User: The target is a single-stranded DNA-binding protein from Bacteroidales.

Target sequence: MKKIENSFCVSGFIGQDATIREFQNASVARFSLAVSHGEKDKEGKVQYTSAFVNLEAWRKNEAKSSFDILKKGTLITCQGYLKPETWTGEDGKERNRINWVVTKFYPAEEIEQGKKG

Starting nanobody, numbered sequentially along the chain: QVQLVESGGGLVQAGGSLRLSCAASGSGSRILEAGWYRQAPGKQRDFLAVILAGGSTIYADSVKGRFTISRDNAKNTAYLQMNSLKVEDTAVYYCAAIAIGSGIYAYWGQGTQVTVSS

This is the structural model for those sequences.
Amino acid sequence: MKKIENSFCVSGFIGQDATIREFQNASVARFSLAVSHGEKDKEGKVQYTSAFVNLEAWRKNEAKSSFDILKKGTLITCQGYLKPETWTGEDGKERNRINWVVTKFYPAEEIEQGKKG
Amino acid sequence: QVQLVESGGGLVQAGGSLRLSCAASGSGSRILEAGWYRQAPGKQRDFLAVILAGGSTIYADSVKGRFTISRDNAKNTAYLQMNSLKVEDTAVYYCAAIAIGSGIYAYWGQGTQVTVSS
């Protein structure tokens, strides 16, 4: 029996300071991350490309200070899941997008489990 | 294993210029993306500049127009050209990079001291 997976783990540089919005019980930080990929060309050299991905992270309002590290230029690791969102547009057509929801983030030099020796 | 080594720091008079280098070592190593940061005594580490794989650059507002990040792939080295230096630019300067070695990892250098005298 195979488990159905929906998770990501990516590292990269943050492109702009996170935009933070507070709601009654929770806050969201929205930011961009330069996600990179390497492929070998025909000569065997790795060609490396990158593009920005928009991410969001949710925290309870009492934990909003954890967003302070989400600043332009931070080298960060983000883990989370892809959330499909669907809606009907004003034109009546069905639309969808993939929302990258970050559940755990930390500077890239830290251990993934959050422990420090 | 990849190692990053910063060089080019030193003592310079205010208004002067320095060029910092961040060279990656290790057989087969290659810098893909690089960033520069600095830390003055008693302060947190500040972001300065980053160069992404496609050549796009991002600068901290405090150094935009004075500092230029660049990369020379043939030399496997990232650079920070610092012009119009001020006493408040005095700090240890660090390179960070995403680099190919035995895999793709993030690395930090040991730092190089820059001291700007008035």

Expert: The structures and effects I describe are a structural model's predictions, plausible but not confirmed by measurement.

User: What does I100F do? Binder I100, in CDR3, has no stable contact with the target.

Expert: Computed binding stays about level. The phenylalanine finds no lasting partner either, so its ring probably has nothing to bury itself against. The starting nanobody remains the parent sequence.

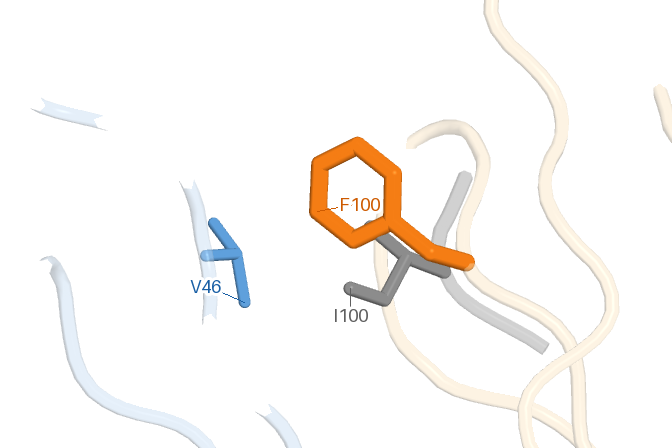
Binder edit I100F near target V46, with the old side chain in gray, the new one in orange and the target in blue. Each close-up shows one of several predicted models, with close polar atoms joined by dashes; the text goes by what most predictions agree on, which may be fewer bonds.

User: In CDR1, E33 rests against target F13 and hydrogen bonds to target S36 and S50. What happens with E33I?

Expert: It brings a large predicted loss, and the edit is dropped. The design has no reliable placement on the target, so there are no new contacts to read. Isoleucine's side chain cannot accept hydrogen bonds from the serines, which is a likely cause.

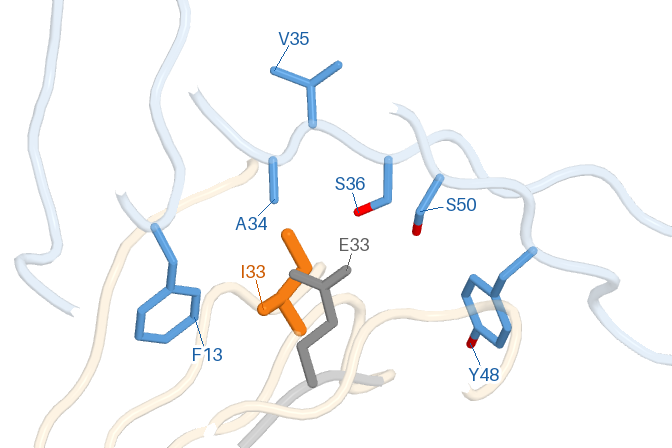
Binder edit E33I with target F13, A34, V35, S36, Y48 and S50.

User: And E33D, at that same spot beside target F13, S36 and S50?

Expert: Computed binding goes up, and this design becomes the parent sequence. Aspartate keeps the contact with target F13 and the bond to S36, but gives up the bond to S50. The nanobody shifts: the backbone of its G54 now bonds to target S50, its L32 meets target H37, and its I58 meets target F52. Binder L52 leaves target F13, and binder A53 leaves target T49. The shorter acid may preserve the polar anchor while letting CDR2 settle more favorably.

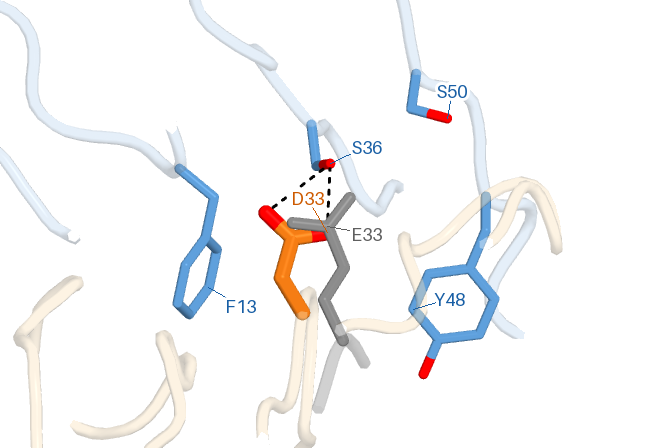
Binder edit E33D with target F13, S36, Y48 and S50.

User: I98 in CDR3 lies against target F13 and L75. How does I98P fare?

Expert: This is a predicted gain, so P98 joins D33 in the parent sequence. Proline holds both contacts, and the nanobody repositions again. Binder L52 reaches target S50, the backbone of binder G103 bonds to target S11, and binder I104 meets target T77, while binder R30 and L32 let go of target V46 and H37, respectively. Proline restricts the backbone, so it may shape CDR3 to suit the target's strands while still covering the hydrophobic patch.

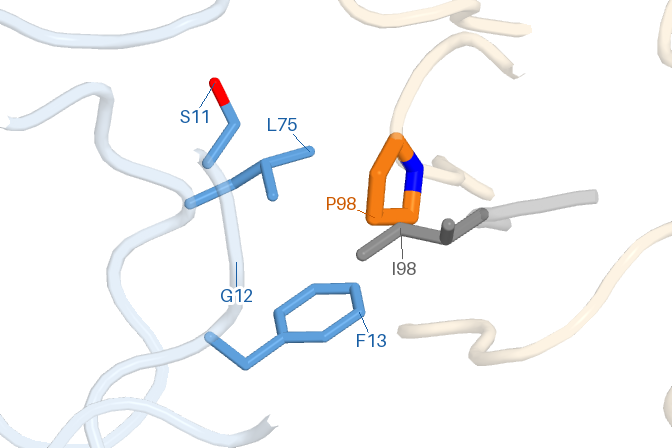
Binder edit I98P with target S11, G12, F13 and L75.

User: What if that proline, sitting on target F13 and L75, becomes valine in P98V?

Expert: Computed binding goes down, and proline stays. Valine retains target L75 but not F13. Binder Y37 also comes away from target F13, binder L32 from target S36, and binder G103 loses its bond to target S11. Valine branches like the original isoleucine, which suggests that proline's ring shape matters beyond being nonpolar.

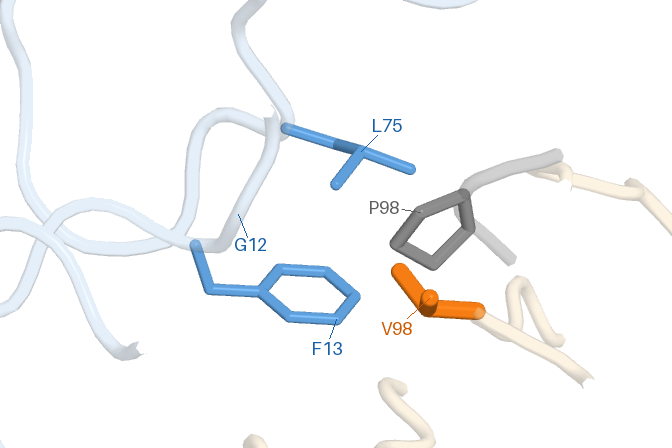
Binder edit P98V with target G12, F13 and L75.

User: Y59 in CDR2 hydrogen bonds through its backbone to target K72. What about Y59H?

Expert: The result is a predicted loss, so the parent sequence keeps tyrosine. Histidine makes the same backbone bond, and the contacts do not explain the drop.

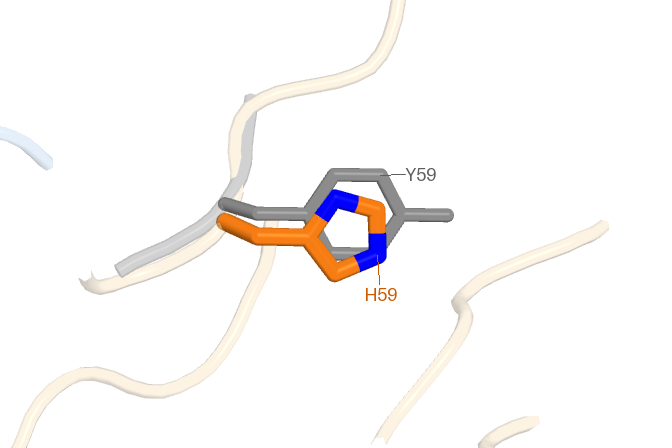
Binder edit Y59H, with no target residue near enough to draw.

User: G35 in CDR1 only grazes target F13. What comes of G35R?

Expert: Computed binding falls sharply, and glycine is retained. No dependable bound arrangement emerges. A long, charged side chain probably cannot fit where glycine lies so close to the target's aromatic ring.

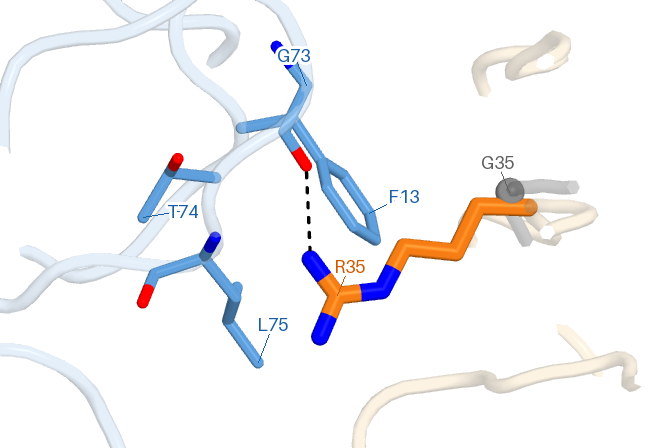
Binder edit G35R with target F13, G73, T74 and L75.

User: Binder D33 contacts target F13 and bonds to target S36. How does D33G compare?

Expert: The predicted loss is large, and D33 stays. Glycine has only a faint contact with target F13 and no bond to S36. Binder Y37 also loses target F13, and both binder L52 and G54 lose their hold on target S50. The aspartate appears to steady the surrounding interface as well as making its own bond.

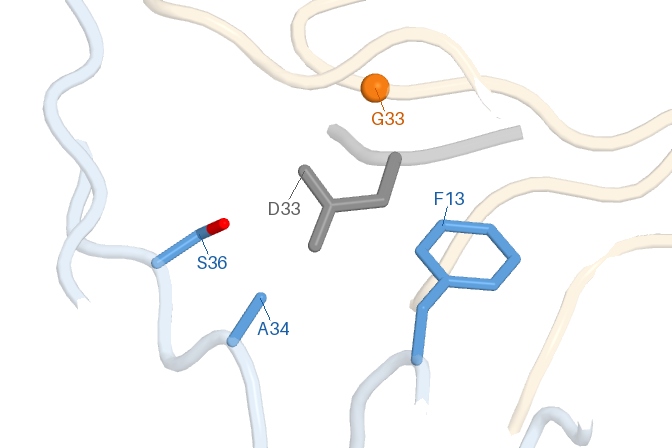
Binder edit D33G with target F13, A34 and S36.

User: R30 in CDR1 brushes target G38 and Y48. What does R30F change?

Expert: Predicted binding is essentially unchanged, and the edit is not carried forward. Phenylalanine does settle against target G38, V46 and Y48, but that extra contact seems to be worth little here.

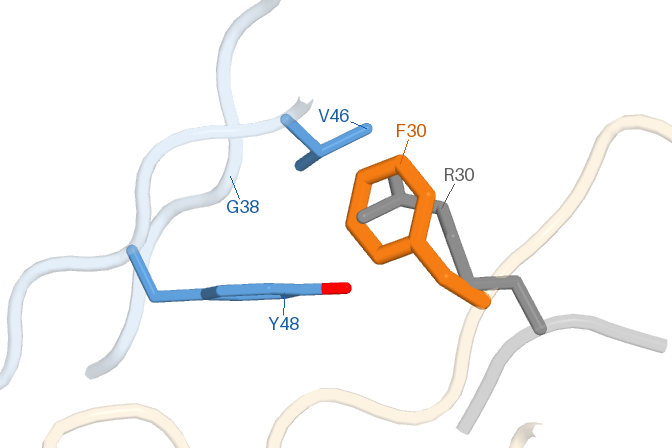
Binder edit R30F with target G38, V46 and Y48.

User: Back at binder P98, against target F13 and L75, what does P98Y do?

Expert: Computed binding drops steeply, so the parent sequence keeps P98. Tyrosine lies against target S11, G12 and L75 and bonds to the backbone of S11 and G12, but no longer covers F13. The nanobody moves, and although its L32 gains target H37, CDR3 loses the links from its G103, I104 and A106 to target S11, T77 and L75, respectively. The bulky ring likely makes its own contacts at the expense of the rest of the loop.

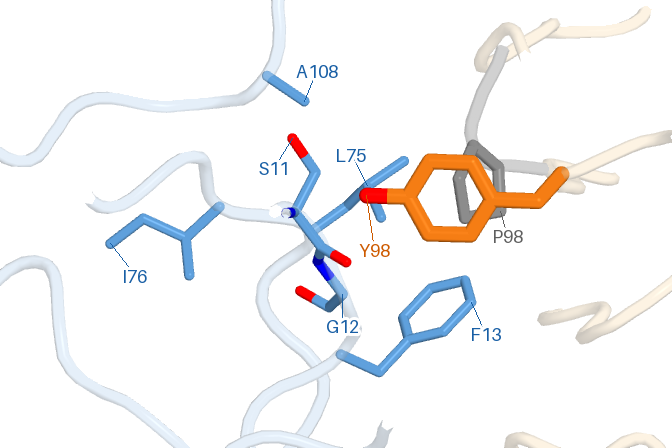
Binder edit P98Y with target S11, G12, F13, L75, I76 and A108.

User: Binder A34, in CDR1, has only a glancing contact with target F13. What about A34E?

Expert: There is no clear predicted gain or loss, and alanine stays. Glutamate is just as marginal against target F13. Elsewhere, binder Q3 and the backbone of binder L4 engage target Q113, and binder L32 meets target H37. Q113 lies in a loop near the end of the target chain, so contacts there may be too flexible to help.

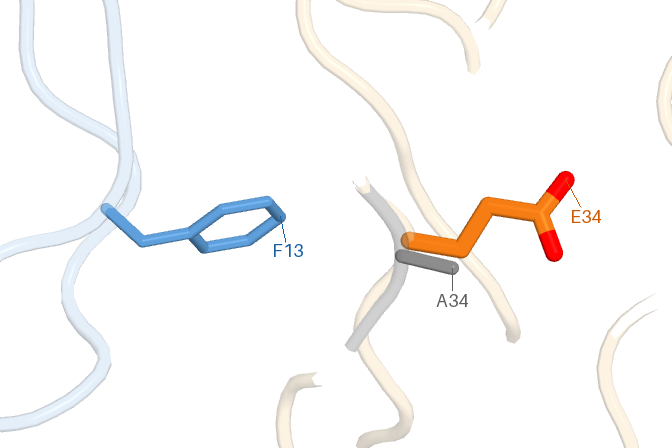
Binder edit A34E with target F13.

User: G54 in CDR2 makes a backbone hydrogen bond to target S50. How does G54Y turn out?

Expert: Computed binding holds steady, leaving the parent sequence as it is. Tyrosine keeps the bond and leans on target T49 and S50, while binder R30 picks up target V46. There is evidently room for a side chain, though this ring brings no net benefit.

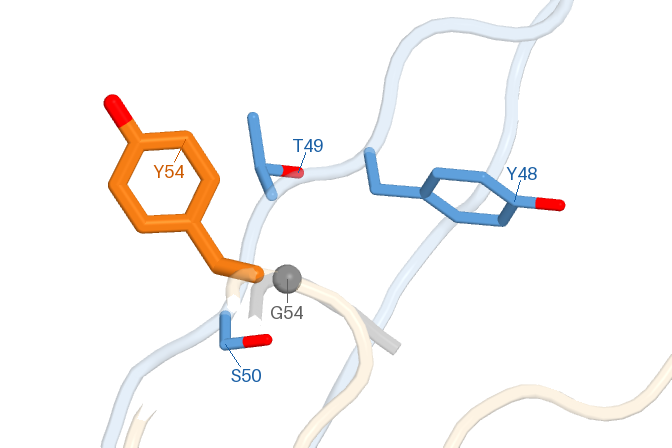
Binder edit G54Y with target Y48, T49 and S50.

User: In CDR3, the backbone of G103 bonds to target S11. What happens with G103S?

Expert: The design is predicted to bind about as well as the parent sequence, which keeps glycine. Serine preserves the bond and adds a contact with target C9. The backbone probably does the useful work, and either residue supplies it.

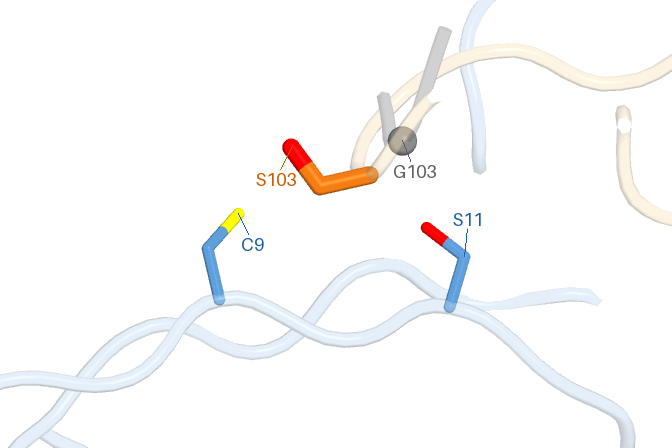
Binder edit G103S with target C9 and S11.

User: What about R30D, reversing the charge where the binder skims target G38 and Y48?

Expert: Computed binding hardly moves, and R30 stays. Aspartate has no persistent contact with the target. With positive, aromatic and negative side chains faring alike, this position seems to contribute little.

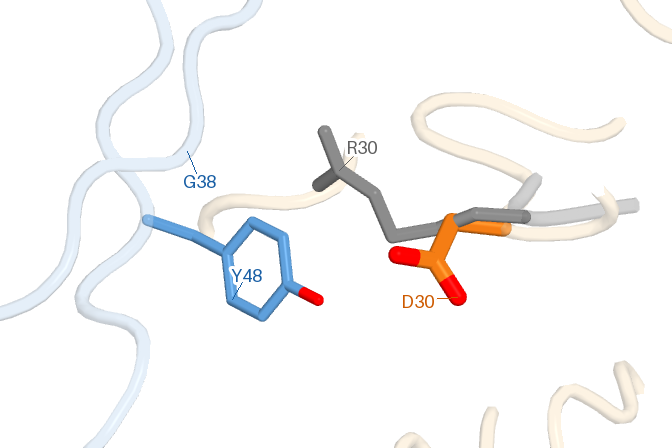
Binder edit R30D with target G38 and Y48.

User: Returning to binder G54 and its backbone bond to target S50, what does G54V do?

Expert: It gives a predicted gain, and V54 enters the parent sequence alongside D33 and P98. Valine keeps the bond and nestles against target Y48, T49 and S50. Binder R30 also closes onto target Y48, binder P98 onto target S11, and binder W108 onto target L75. Tyrosine at this position does not engage target Y48, so the compact, branched valine may simply fit this stretch of strand better.

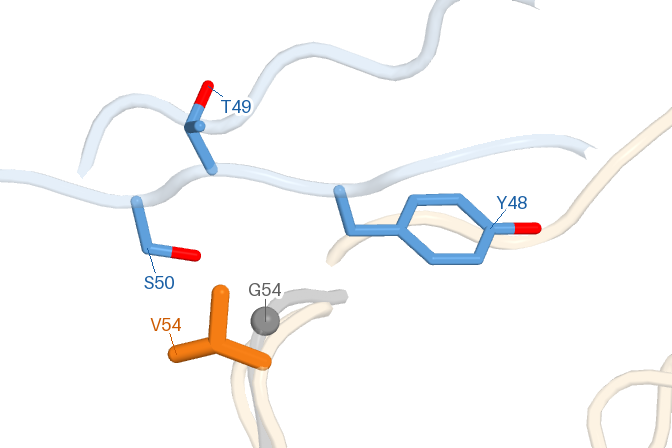
Binder edit G54V with target Y48, T49 and S50.

User: I58 in CDR2 sits against target F52 and K72. How does I58W do?

Expert: Predicted binding is much the same, so isoleucine stays. Tryptophan keeps both partners and extends to target F13 and G15, while binder I104 gains target I111 and binder Y105 gains target A108. However, binder L52 loses target F52, and binder V54 loses its bond to target S50. These changes plausibly cancel out.

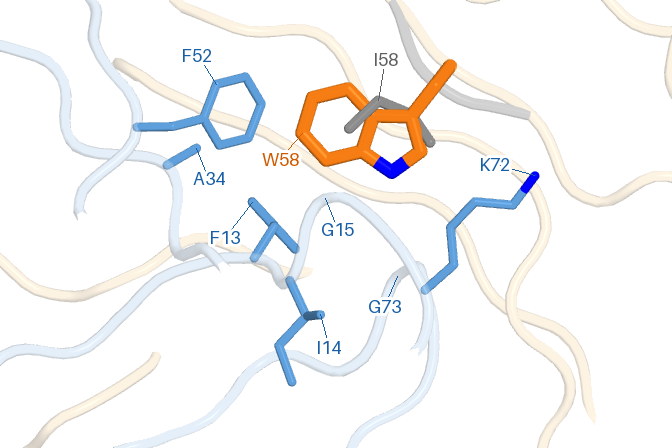
Binder edit I58W with target F13, I14, G15, A34, F52, K72 and G73.

User: Binder I100 still lacks a stable partner on the target. What does I100R bring?

Expert: It makes no real difference to computed binding and is not adopted. Arginine only just reaches target S36 and G38, and the backbone of binder Y105 gains a bond to target S11. As with phenylalanine, the side chain probably engages too little to matter.

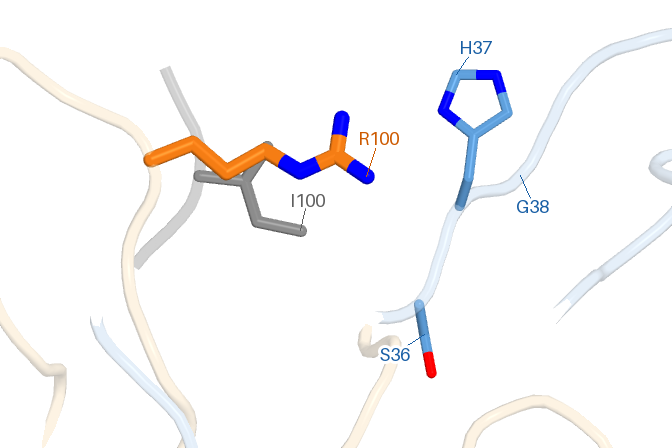
Binder edit I100R with target S36, H37 and G38.

User: With V54 in the binder, D33 still contacts target F13 and bonds to target S36. What does D33G do in this setting?

Expert: Computed binding again goes down a long way, and aspartate stays. Glycine scarcely reaches target F13, and the bond to target S36 is gone. Binder Y37 loses target F13, binder L52 loses target S50, and binder V54 loses its backbone bond to that serine. Binder I104 and Y105 pick up target E109, but this apparently cannot replace the anchor at position 33.

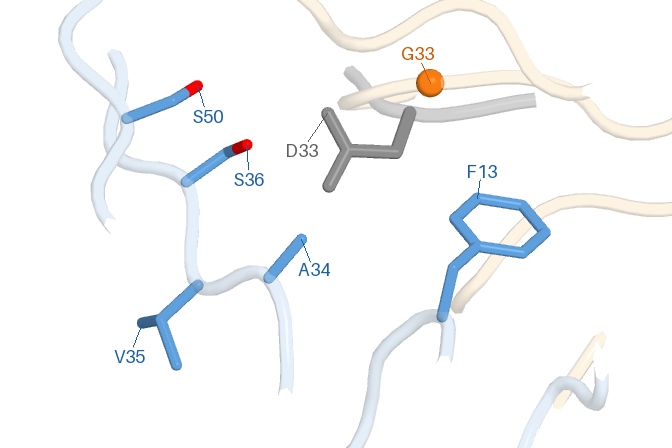
Binder edit D33G with target F13, A34, V35, S36 and S50.

User: Which design comes out best overall?

Expert: The one carrying E33D, I98P and G54V. It shows a large predicted gain over the starting nanobody, and its interface is modelled with confidence.

Final sequence: QVQLVESGGGLVQAGGSLRLSCAASGSGSRILDAGWYRQAPGKQRDFLAVILAVGSTIYADSVKGRFTISRDNAKNTAYLQMNSLKVEDTAVYYCAAPAIGSGIYAYWGQGTQVTVSS

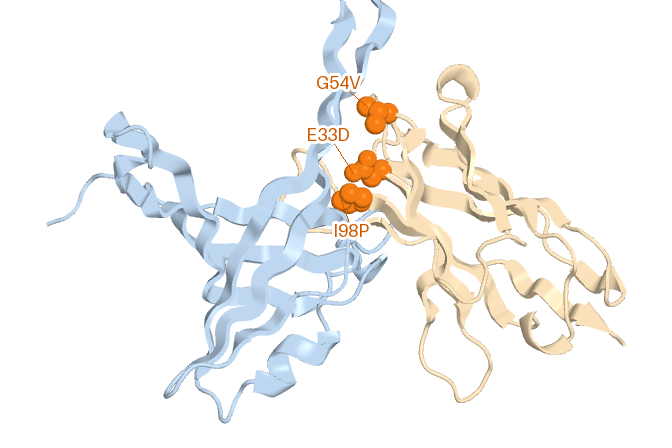
The whole final complex, with the target in pale blue, the binder in pale orange and the side chains changed by E33D, G54V and I98P as orange spheres.

User: What does this target want from a binder?

Expert: The predictions favor a close fit around target F13, made by binder D33, Y37, V50 and P98. At binder position 33 they favor a short acid that bonds to target S36, with glutamate second and isoleucine or glycine far behind. At 98 they favor proline, which covers target F13 and L75 and probably positions CDR3, so that binder I104 reaches target T77 and binder A106 pairs with the backbone of target E109 and I111. At 54 they favor a compact nonpolar side chain, valine, along target Y48, T49 and S50.

Around this core, binder L32 and A53 lie on target Y48, binder L52 and I58 on target F52, and binder F47, Y59 and D61 hold target K72 by packing, a backbone bond and a salt bridge. Most of those positions are not varied here, so their importance is inferred from contacts.

The predictions argue against removing the acid at binder position 33, putting bulky residues at 35 or 98, and swapping Y59 for histidine. The edits at binder positions 30, 34, 58, 100 and 103 leave computed binding about level, even when they add contacts. An edit looks most promising when it fits its own site and also helps the neighboring loops settle onto the target.